# Reading a minibinder's interface with ribosomal protein S12

The surface of eukaryotic 40S ribosomal protein S12 covered by this binder spanned two helices and a neighboring patch of strands and loops, mixing hydrophobic side chains with charged ones. The binder, an 85-residue miniprotein, faced it with its second and third helices.

Target sequence: MADDEETPVETAAGEGEVPVAEAAPAMDVETALKMVLKNALVHDGLARGLHECAKALDQEKGQLCVLSASCNEPAYTKLVEALCAEHGVNLMKVSDGKQLGEWAGLAKLDKEGGARKVIGCSCVVVKEWGEESDALNVLQDYFKSQK

Starting binder sequence: QRKSKKEIAEEIERELEEESEILRSLLSAGLSNEEAYPPLYRLATRARRRILEAWDRGVDVDVDELYERFERRFLEFFLALRARQ

Computed backbone of the complex, before any changes:
Amino acid sequence: MADDEETPVETAAGEGEVPVAEAAPAMDVETALKMVLKNALVHDGLARGLHECAKALDQEKGQLCVLSASCNEPAYTKLVEALCAEHGVNLMKVSDGKQLGEWAGLAKLDKEGGARKVIGCSCVVVKEWGEESDALNVLQDYFKSQK
Amino acid sequence: QRKSKKEIAEEIERELEEESEILRSLLSAGLSNEEAYPPLYRLATRARRRILEAWDRGVDVDVDELYERFERRFLEFFLALRARQ
Repeated sequence: MADDEETPVETAAGEGEVPVAEAAPAMDVETALKMVLKNALVHDGLARGLHECAKALDQEKGQLCVLSASCNEPAYTKLVEALCAEHGVNLMKVSDGKQLGEWAGLAKLDKEGGARKVIGCSCVVVKEWGEESDALNVLQDYFKSQK
Repeated sequence: QRKSKKEIAEEIERELEEESEILRSLLSAGLSNEEAYPPLYRLATRARRRILEAWDRGVDVDVDELYERFERRFLEFFLALRARQ
């Protein structure tokens, strides 16, 4: 009795480009980003605010940078873009710095337990992804499609 | 004696201004960028912590405006350090 599964395991997994209009992922990119940032935050791998982000990028520790499009300080935006370009770090923009601050954990509940208080954040950098996830795969595919 | 909302806000403003003066003295001290970045990052971290602590204690100040002002000051000094290279 040979060990021969002579079944050539030729799974046709190689042809992912069927002619369909770009299949929308079940998870949109912004939802994926939120989950990726949460995973990084829980694993202490998230730099938040310009000072932490600049440090992480200068030290070659940045894996992903997220910048708020609502930032209206051009020197801030240009600096972050330049640091990402200098270090080859993917950069995403999101529309709302309050939302980014919330995703980065700059949010606290009131003592009454009702309303959340959020400090806006214009920039975060992922230093360590934390657990692999479908959300991370969605973001990585997104960056591939942009090249 | 209780401090008014205005007095607490003035204290926070004064503290941020004092930190700006410390940052200026770091720039003028002749330190290399490698020597200047650690104290810059420590002051920035301290400033953010003080703003967040005021928020936790219910100080009635515009936390977002204070945080934006803090970030702008850090940006200015960081750009100045980069320009020295």

On the target, one helix supplied L50, H51, E52, A54 and K55, just after R48 and G49, and the other supplied A75, Y76, L79 and E86. The adjoining patch included L106 to K108 and K117 to G120.

Nothing here was measured: all structures and binding effects were computational predictions. Each trial mutated the incumbent, the best binder so far, and was compared with it.

## Trial 1: E71M

Binder E71, on helix 3, hydrogen-bonded to the target's Y76 and to the backbone of L50. One would expect the E71M variant to bind far more weakly than the starting design, which remained the incumbent. It could not be placed reliably on the target. Methionine has similar reach but no carboxylate, so losing those hydrogen bonds was the likely cause.

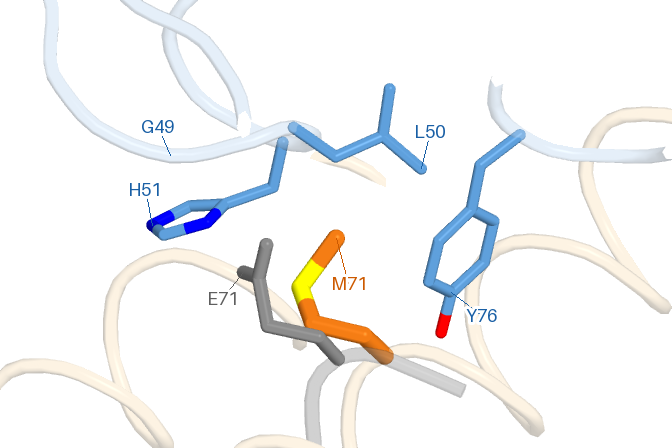
E71M beside target G49, L50, H51 and Y76, with the old side chain gray, the new one orange and target residues blue. These views use one predicted model apiece and draw its polar contacts as dashes; the text counts only contacts that most of the models share.

## Trial 2: D56F and Y67W

Binder D56, on helix 2, formed a salt bridge with target K108, while Y67, on helix 3, rested against target I119. With D56F and Y67W, predicted affinity rose, and both mutations entered the incumbent.

F56 lay against K108, W67 reached L106 as well as I119, and binder L52 also met L106. Lysine's long hydrocarbon stem can support a ring, and tryptophan offers more surface than tyrosine. Added hydrophobic burial probably outweighed the lost salt bridge, although neither mutation was tested alone.

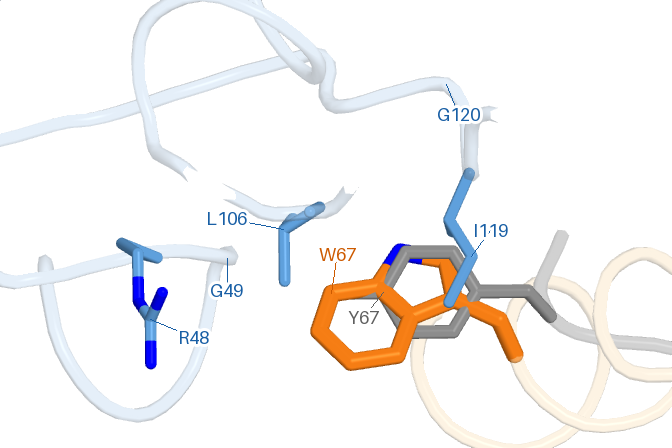
Y67W with target R48, G49, L106, I119 and G120.

## Trial 3: W55Y

Binder W55, on helix 2, spread across target L106, A107, K108, K117 and I119, with a backbone hydrogen bond to K108. The model suggested that W55Y disfavored complex formation, so tryptophan stayed.

Y55 lost L106, A107 and the bond to K108, but hydrogen-bonded to the backbone of K117 and V118. Binder W67 gained a bond to the target's G120 backbone. The hydroxyl may have drawn the ring away from its hydrophobic seat, a poor exchange despite the new bonds.

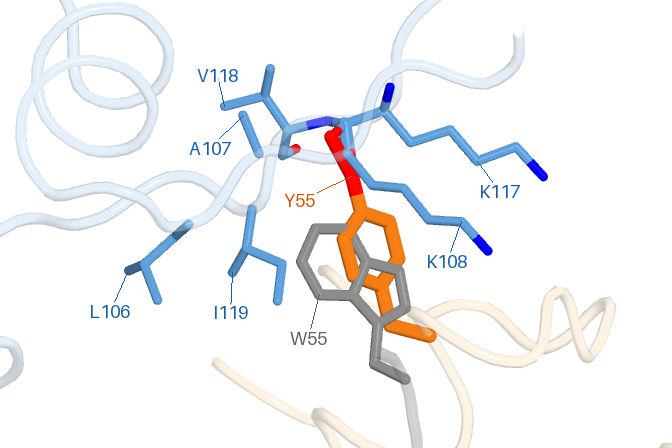
W55Y with target L106, A107, K108, K117, V118 and I119.

## Trial 4: E71L

In the incumbent, binder E71 nestled against target G49 and L50 while bonding to the L50 backbone and Y76. With E71L, predicted binding went down sharply, and the mutation was discarded. No dependable binding arrangement emerged. Leucine, like methionine, could not replace the carboxylate's hydrogen bonds, suggesting that this site needed polar chemistry despite its hydrophobic neighbors.

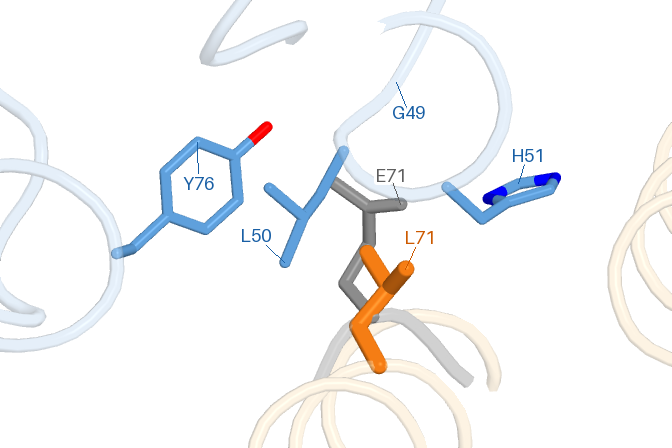
E71L with target G49, L50, H51 and Y76.

## Trial 5: W55F and E71W

Binder W55 covered the target patch around K108 and I119, and E71 bridged the target's L50 backbone and Y76. Together, W55F and E71W greatly destabilized the modelled complex, and neither was kept. The binder's position became uncertain. Earlier results made E71W the stronger suspect, since an indole cannot accept hydrogen bonds as a carboxylate does, but this pair could not apportion blame.

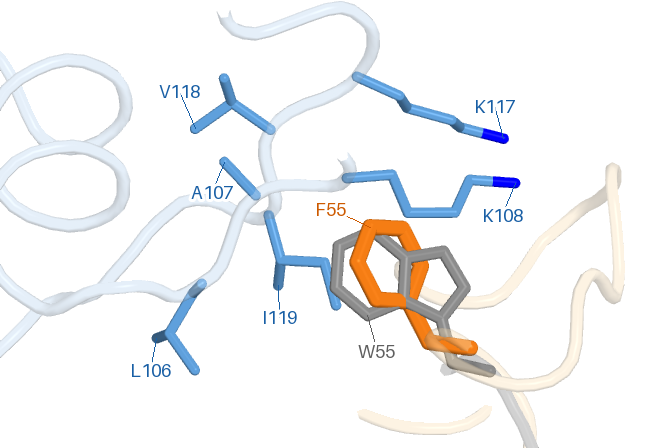
W55F with target L106, A107, K108, K117, V118 and I119.

## Trial 6: E71K and F78L

Binder E71 held its polar contacts with target L50 and Y76, while F78, farther along helix 3, leaned on target A54, L79 and L83. The E71K and F78L variant was predicted to bind much less tightly than the incumbent and was dropped.

The model offered no trustworthy placement. Lysine put a positive hydrogen-bond donor where an acceptor had been, and leucine offered less surface between the target helices. Either could have contributed.

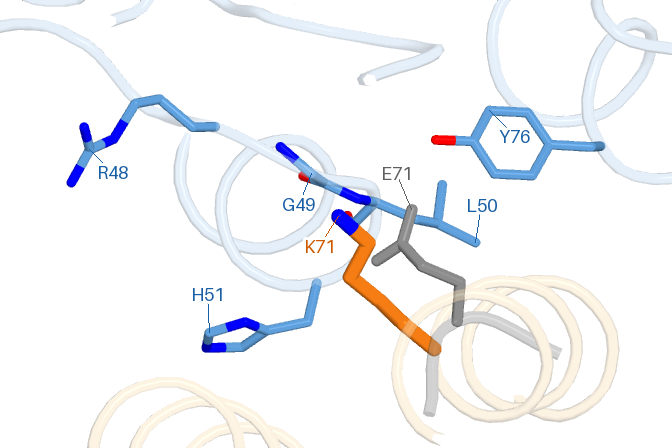
E71K, with the variant laid onto the earlier design's pose, beside target R48, G49, L50, H51 and Y76.

## Trial 7: D64T

Binder D64, early in helix 3, only grazed target V118, I119 and G120. One would expect the D64T variant to bind more weakly, so aspartate was retained. T64 made no persistent contact with the target, but so little had been there to lose that the contacts did not explain the decline.

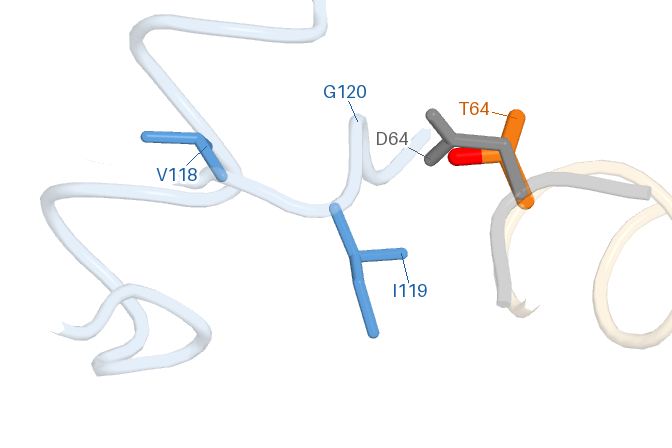
D64T with target V118, I119 and G120.

## Trial 8: A44E

Binder A44, on helix 2, sat against target H51. Through A44E, predicted affinity fell steeply, and the incumbent stood. The variant had no convincing docked position. Alanine's small methyl group allows close approach, so glutamate probably crowded H51 or placed a charge where water could not easily reach it.

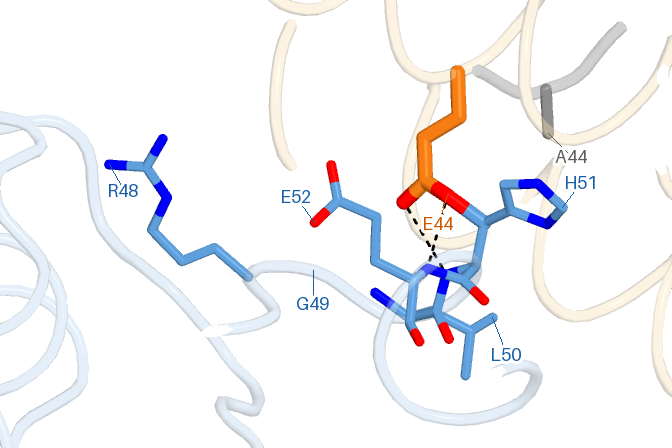
A44E with target R48, G49, L50, H51 and E52.

## Trial 9: G58A and L75A

Binder G58, in a loop, brushed target K108, whereas L75, on helix 3, contacted target L50, E73, A75, Y76 and L79. In the prediction, G58A and L75A disfavored complex formation and were set aside.

A58 still only skimmed K108, and the binder's new A75 retained just target A75 and Y76. Nearby binder residues picked up contacts, but L52 and W67 left target L106, and R82 left target L79. Lost leucine bulk was a plausible cause, though replacing a flexible loop glycine could also have mattered.

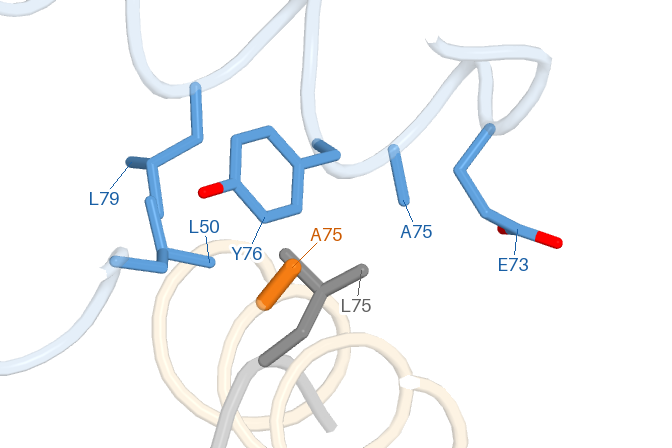
L75A with target L50, E73, A75, Y76 and L79.

## Trial 10: W67F and F74M

On binder helix 3, W67 touched target L106 and I119, and F74 lay over target L50, H51 and A54. With W67F and F74M, computed binding went down a long way, so both original rings stayed.

F67 reached only I119, and M74 made only glancing contact with L50 and H51. Binder F78 gained contact with those residues, but binder L52 and L79 lost their hold on target L106 and L79, respectively. Thinner hydrophobic coverage at both sites probably contributed, in unknown shares.

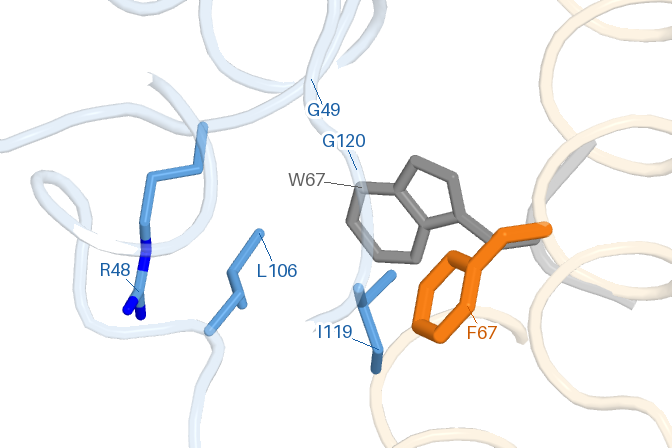
W67F with target R48, G49, L106, I119 and G120.

## Trial 11: T45E

Binder T45, on helix 2, lay at the fringe of target H51. T45E stabilized the modelled complex and joined the incumbent.

E45 settled against H51, although binder Y41 lost target A54 and binder W67 lost target L106. Glutamate's longer reach and greater helix propensity may have helped. Compared with position 44 next door, this position apparently had room for a long, charged side chain.

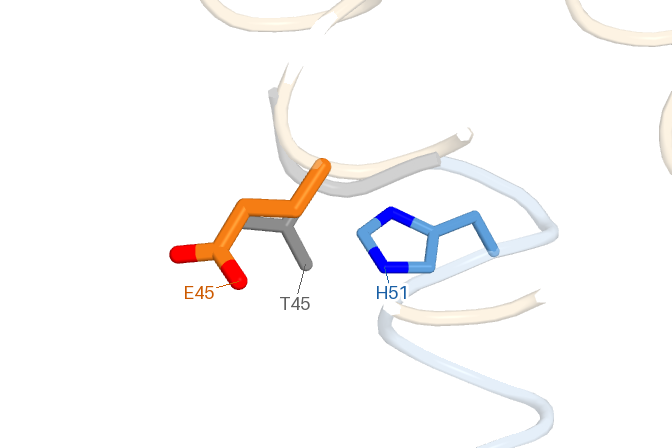
T45E with target H51.

## Trial 12: L52I

Binder L52, on helix 2, rested on target L106. The L52I variant was predicted to bind less tightly than the incumbent and was not adopted. I52 only brushed L106 and I119. Isoleucine branches closer to the backbone than leucine, which probably made it harder to reach L106 from the helix.

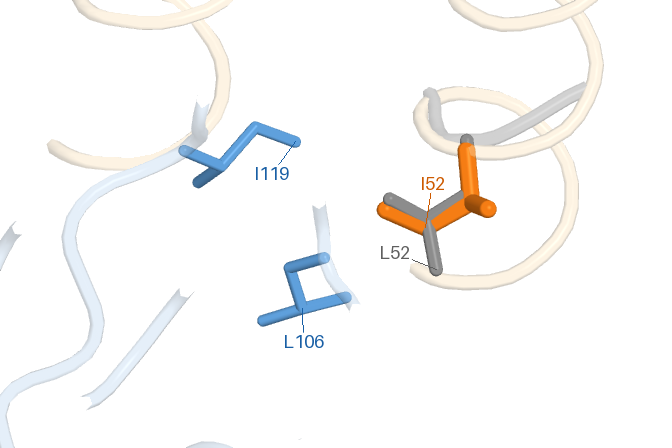
L52I with target L106 and I119.

## Trial 13: R48Q

Binder R48, on helix 2, formed a salt bridge with target E52 and hydrogen-bonded to the backbone of the target's own R48, whose positive charge lay close by. One would expect the R48Q variant to bind more tightly, and it became the incumbent.

Q48 kept the backbone bond and both touched and hydrogen-bonded to target H51 and E52. Binder W67 also regained target L106. A neutral amide can donate and accept hydrogen bonds, so it probably satisfied this mixed-charge site while relieving repulsion between the arginines.

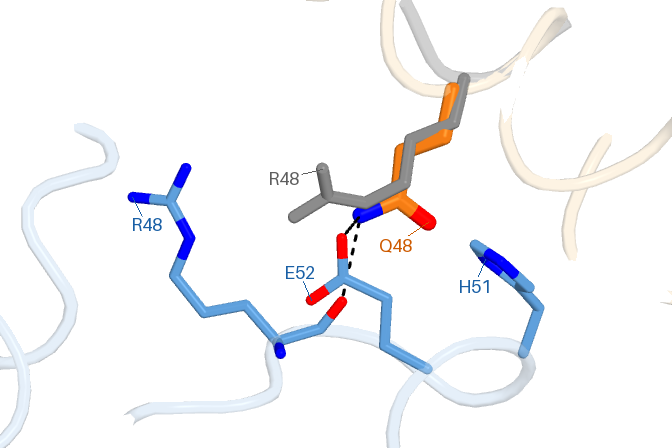
Binder R48Q with target R48, H51 and E52.

## Trial 14: W55I and R82H

Binder W55 now covered target L106 to K108 and K117 to I119. Binder R82, late in helix 3, touched target L79 and formed a salt bridge with E86. With W55I and R82H, predicted affinity fell heavily, and both were rejected.

I55 retained only I119, and H82 had no lasting target contact. Binder F56 also lost target K108, and E71 loosened against target L50, though Y41 regained target A54. Weakening both ends of the interface probably caused the drop, but the effects could not be separated.

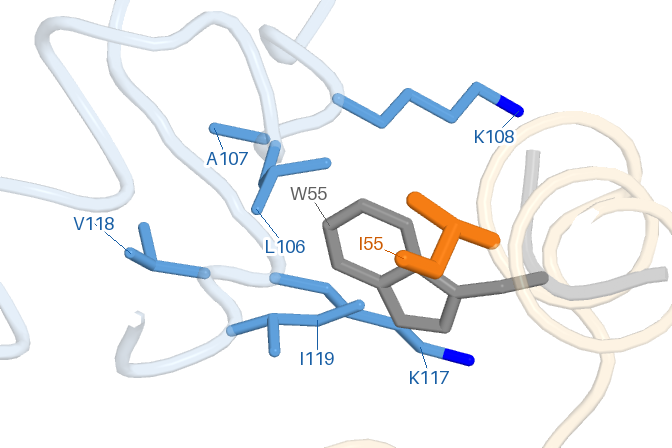
W55I with target L106, A107, K108, K117, V118 and I119.

## Trial 15: W55F

Binder W55, with its broad footprint and backbone hydrogen bond to target K108, was next mutated on its own. W55F left predicted complex formation essentially unaffected, so the incumbent kept tryptophan.

F55 touched the same target residues without that bond, while binder W67 gained contact with target G49 and a bond to the G120 backbone. A purely hydrophobic ring apparently sufficed. This pointed to the hydroxyl as tyrosine's problem in trial 3, and to E71W as the liability in trial 5.

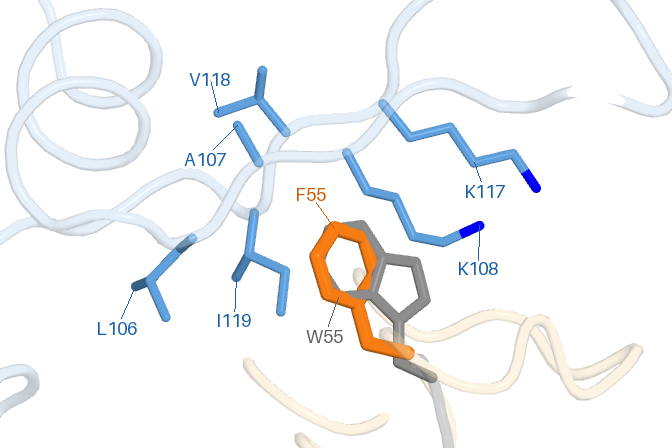
W55F with target L106, A107, K108, K117, V118 and I119.

## Trial 16: Q48E and E71R

Binder Q48 hydrogen-bonded to target H51, E52 and the R48 backbone, and E71 to target Y76 and the L50 backbone. With Q48E and E71R, predicted binding went down drastically, and neither was carried forward.

The complex could not be modelled with any certainty. Glutamate at 48 might have repelled target E52, while arginine at 71 could not accept the original hydrogen bonds. Since every other replacement of E71 had accompanied a similar collapse, the cost of Q48E itself remained unknown.

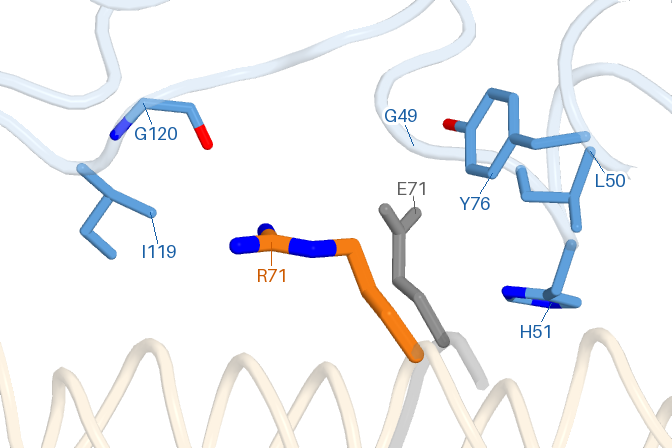
E71R, with the variant laid onto the earlier design's pose, beside target G49, L50, H51, Y76, I119 and G120.

## Trial 17: W55F and D64T

Binder W55 lay across the target's strand-and-loop patch, with D64 at its edge near target V118 to G120. Together, W55F and D64T left the modelled complex about as stable as before, and the incumbent remained.

F55 kept the backbone bond to K108 and its neighbors except V118, which T64 grazed. Binder W67 again reached target G49 and the G120 backbone. The penalty seen with D64T in trial 7 did not recur, suggesting that it depended on the surrounding sequence.

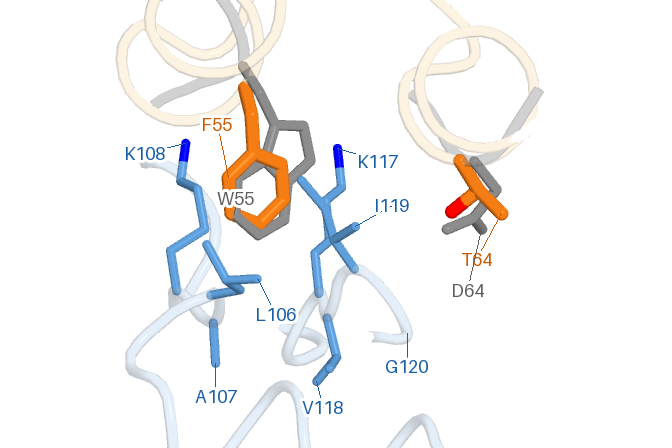
W55F and D64T with target L106, A107, K108, K117, V118, I119 and G120.

## Trial 18: E11D

Binder E11, on helix 1, had no sustained contact with the target. The E11D variant was predicted to bind about as tightly as the incumbent and did not replace it. D11 also stayed clear, as suited a charge-preserving change away from the interface.

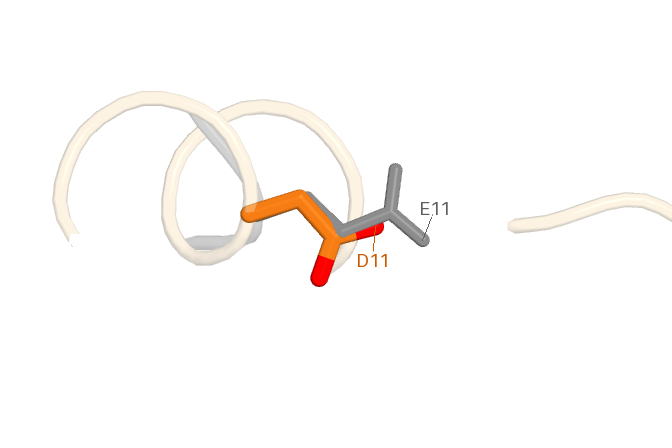
E11D, with no target residue close enough to be drawn.

## Trial 19: L52E and W55F

Binder L52 and W55 both touched target L106, with W55 extending across K108 and I119. One would expect the L52E and W55F variant to bind about as tightly as the incumbent, which was retained.

F55 preserved tryptophan's contacts. Binder E52 still reached L106 and formed a salt bridge with target R48, but lay near the target's negatively charged E52. Attraction and repulsion may have roughly cancelled, while glutamate's stem maintained the contact that isoleucine had weakened.

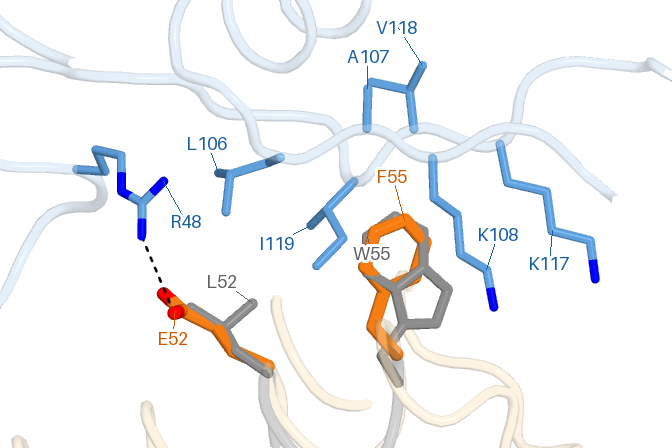
Binder W55F and L52E with target R48, L106, A107, K108, K117, V118 and I119.

## What this target wants from a binder

The best design came from trial 13 and carried T45E, R48Q, D56F and Y67W. It was predicted to bind far better than the starting design, with a confidently modelled interface.

Final binder sequence: QRKSKKEIAEEIERELEEESEILRSLLSAGLSNEEAYPPLYRLAERAQRRILEAWFRGVDVDVDELWERFERRFLEFFLALRARQ

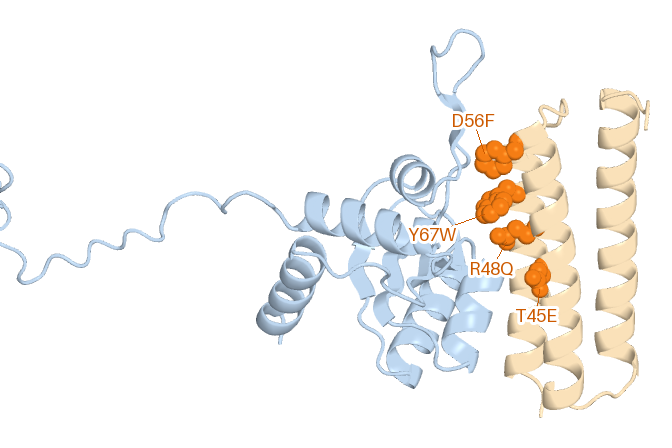
The final complex, with the target pale blue, the binder pale orange and side chains differing from the start as orange spheres.

The predictions most consistently favored glutamate at binder position 71, bonding to target Y76 and the L50 backbone. Around target H51, they favored small alanine at binder 44, neutral glutamine at 48 and glutamate at 45, although E45 was not among the final design's clear contacts.

Over the target's L106, K108 and I119 patch, they favored tryptophan or phenylalanine at binder 55, together with F56 and W67. Binder 52 needed enough reach to meet L106, which leucine supplied, as did glutamate alongside W55F. Along the target helices, the favored designs retained hydrophobic binder residues F74, L75 and F78, plus R82 opposite target E86, though these were only tested in paired mutations.

The predictions argued against hydrophobic or positive replacements at binder 71, glutamate at 44, tyrosine at 55 and isoleucine at 52, and more tentatively against shrinking the large interface side chains. Overall, they favored broad hydrophobic coverage around well-placed hydrogen bonds, even at the expense of a salt bridge.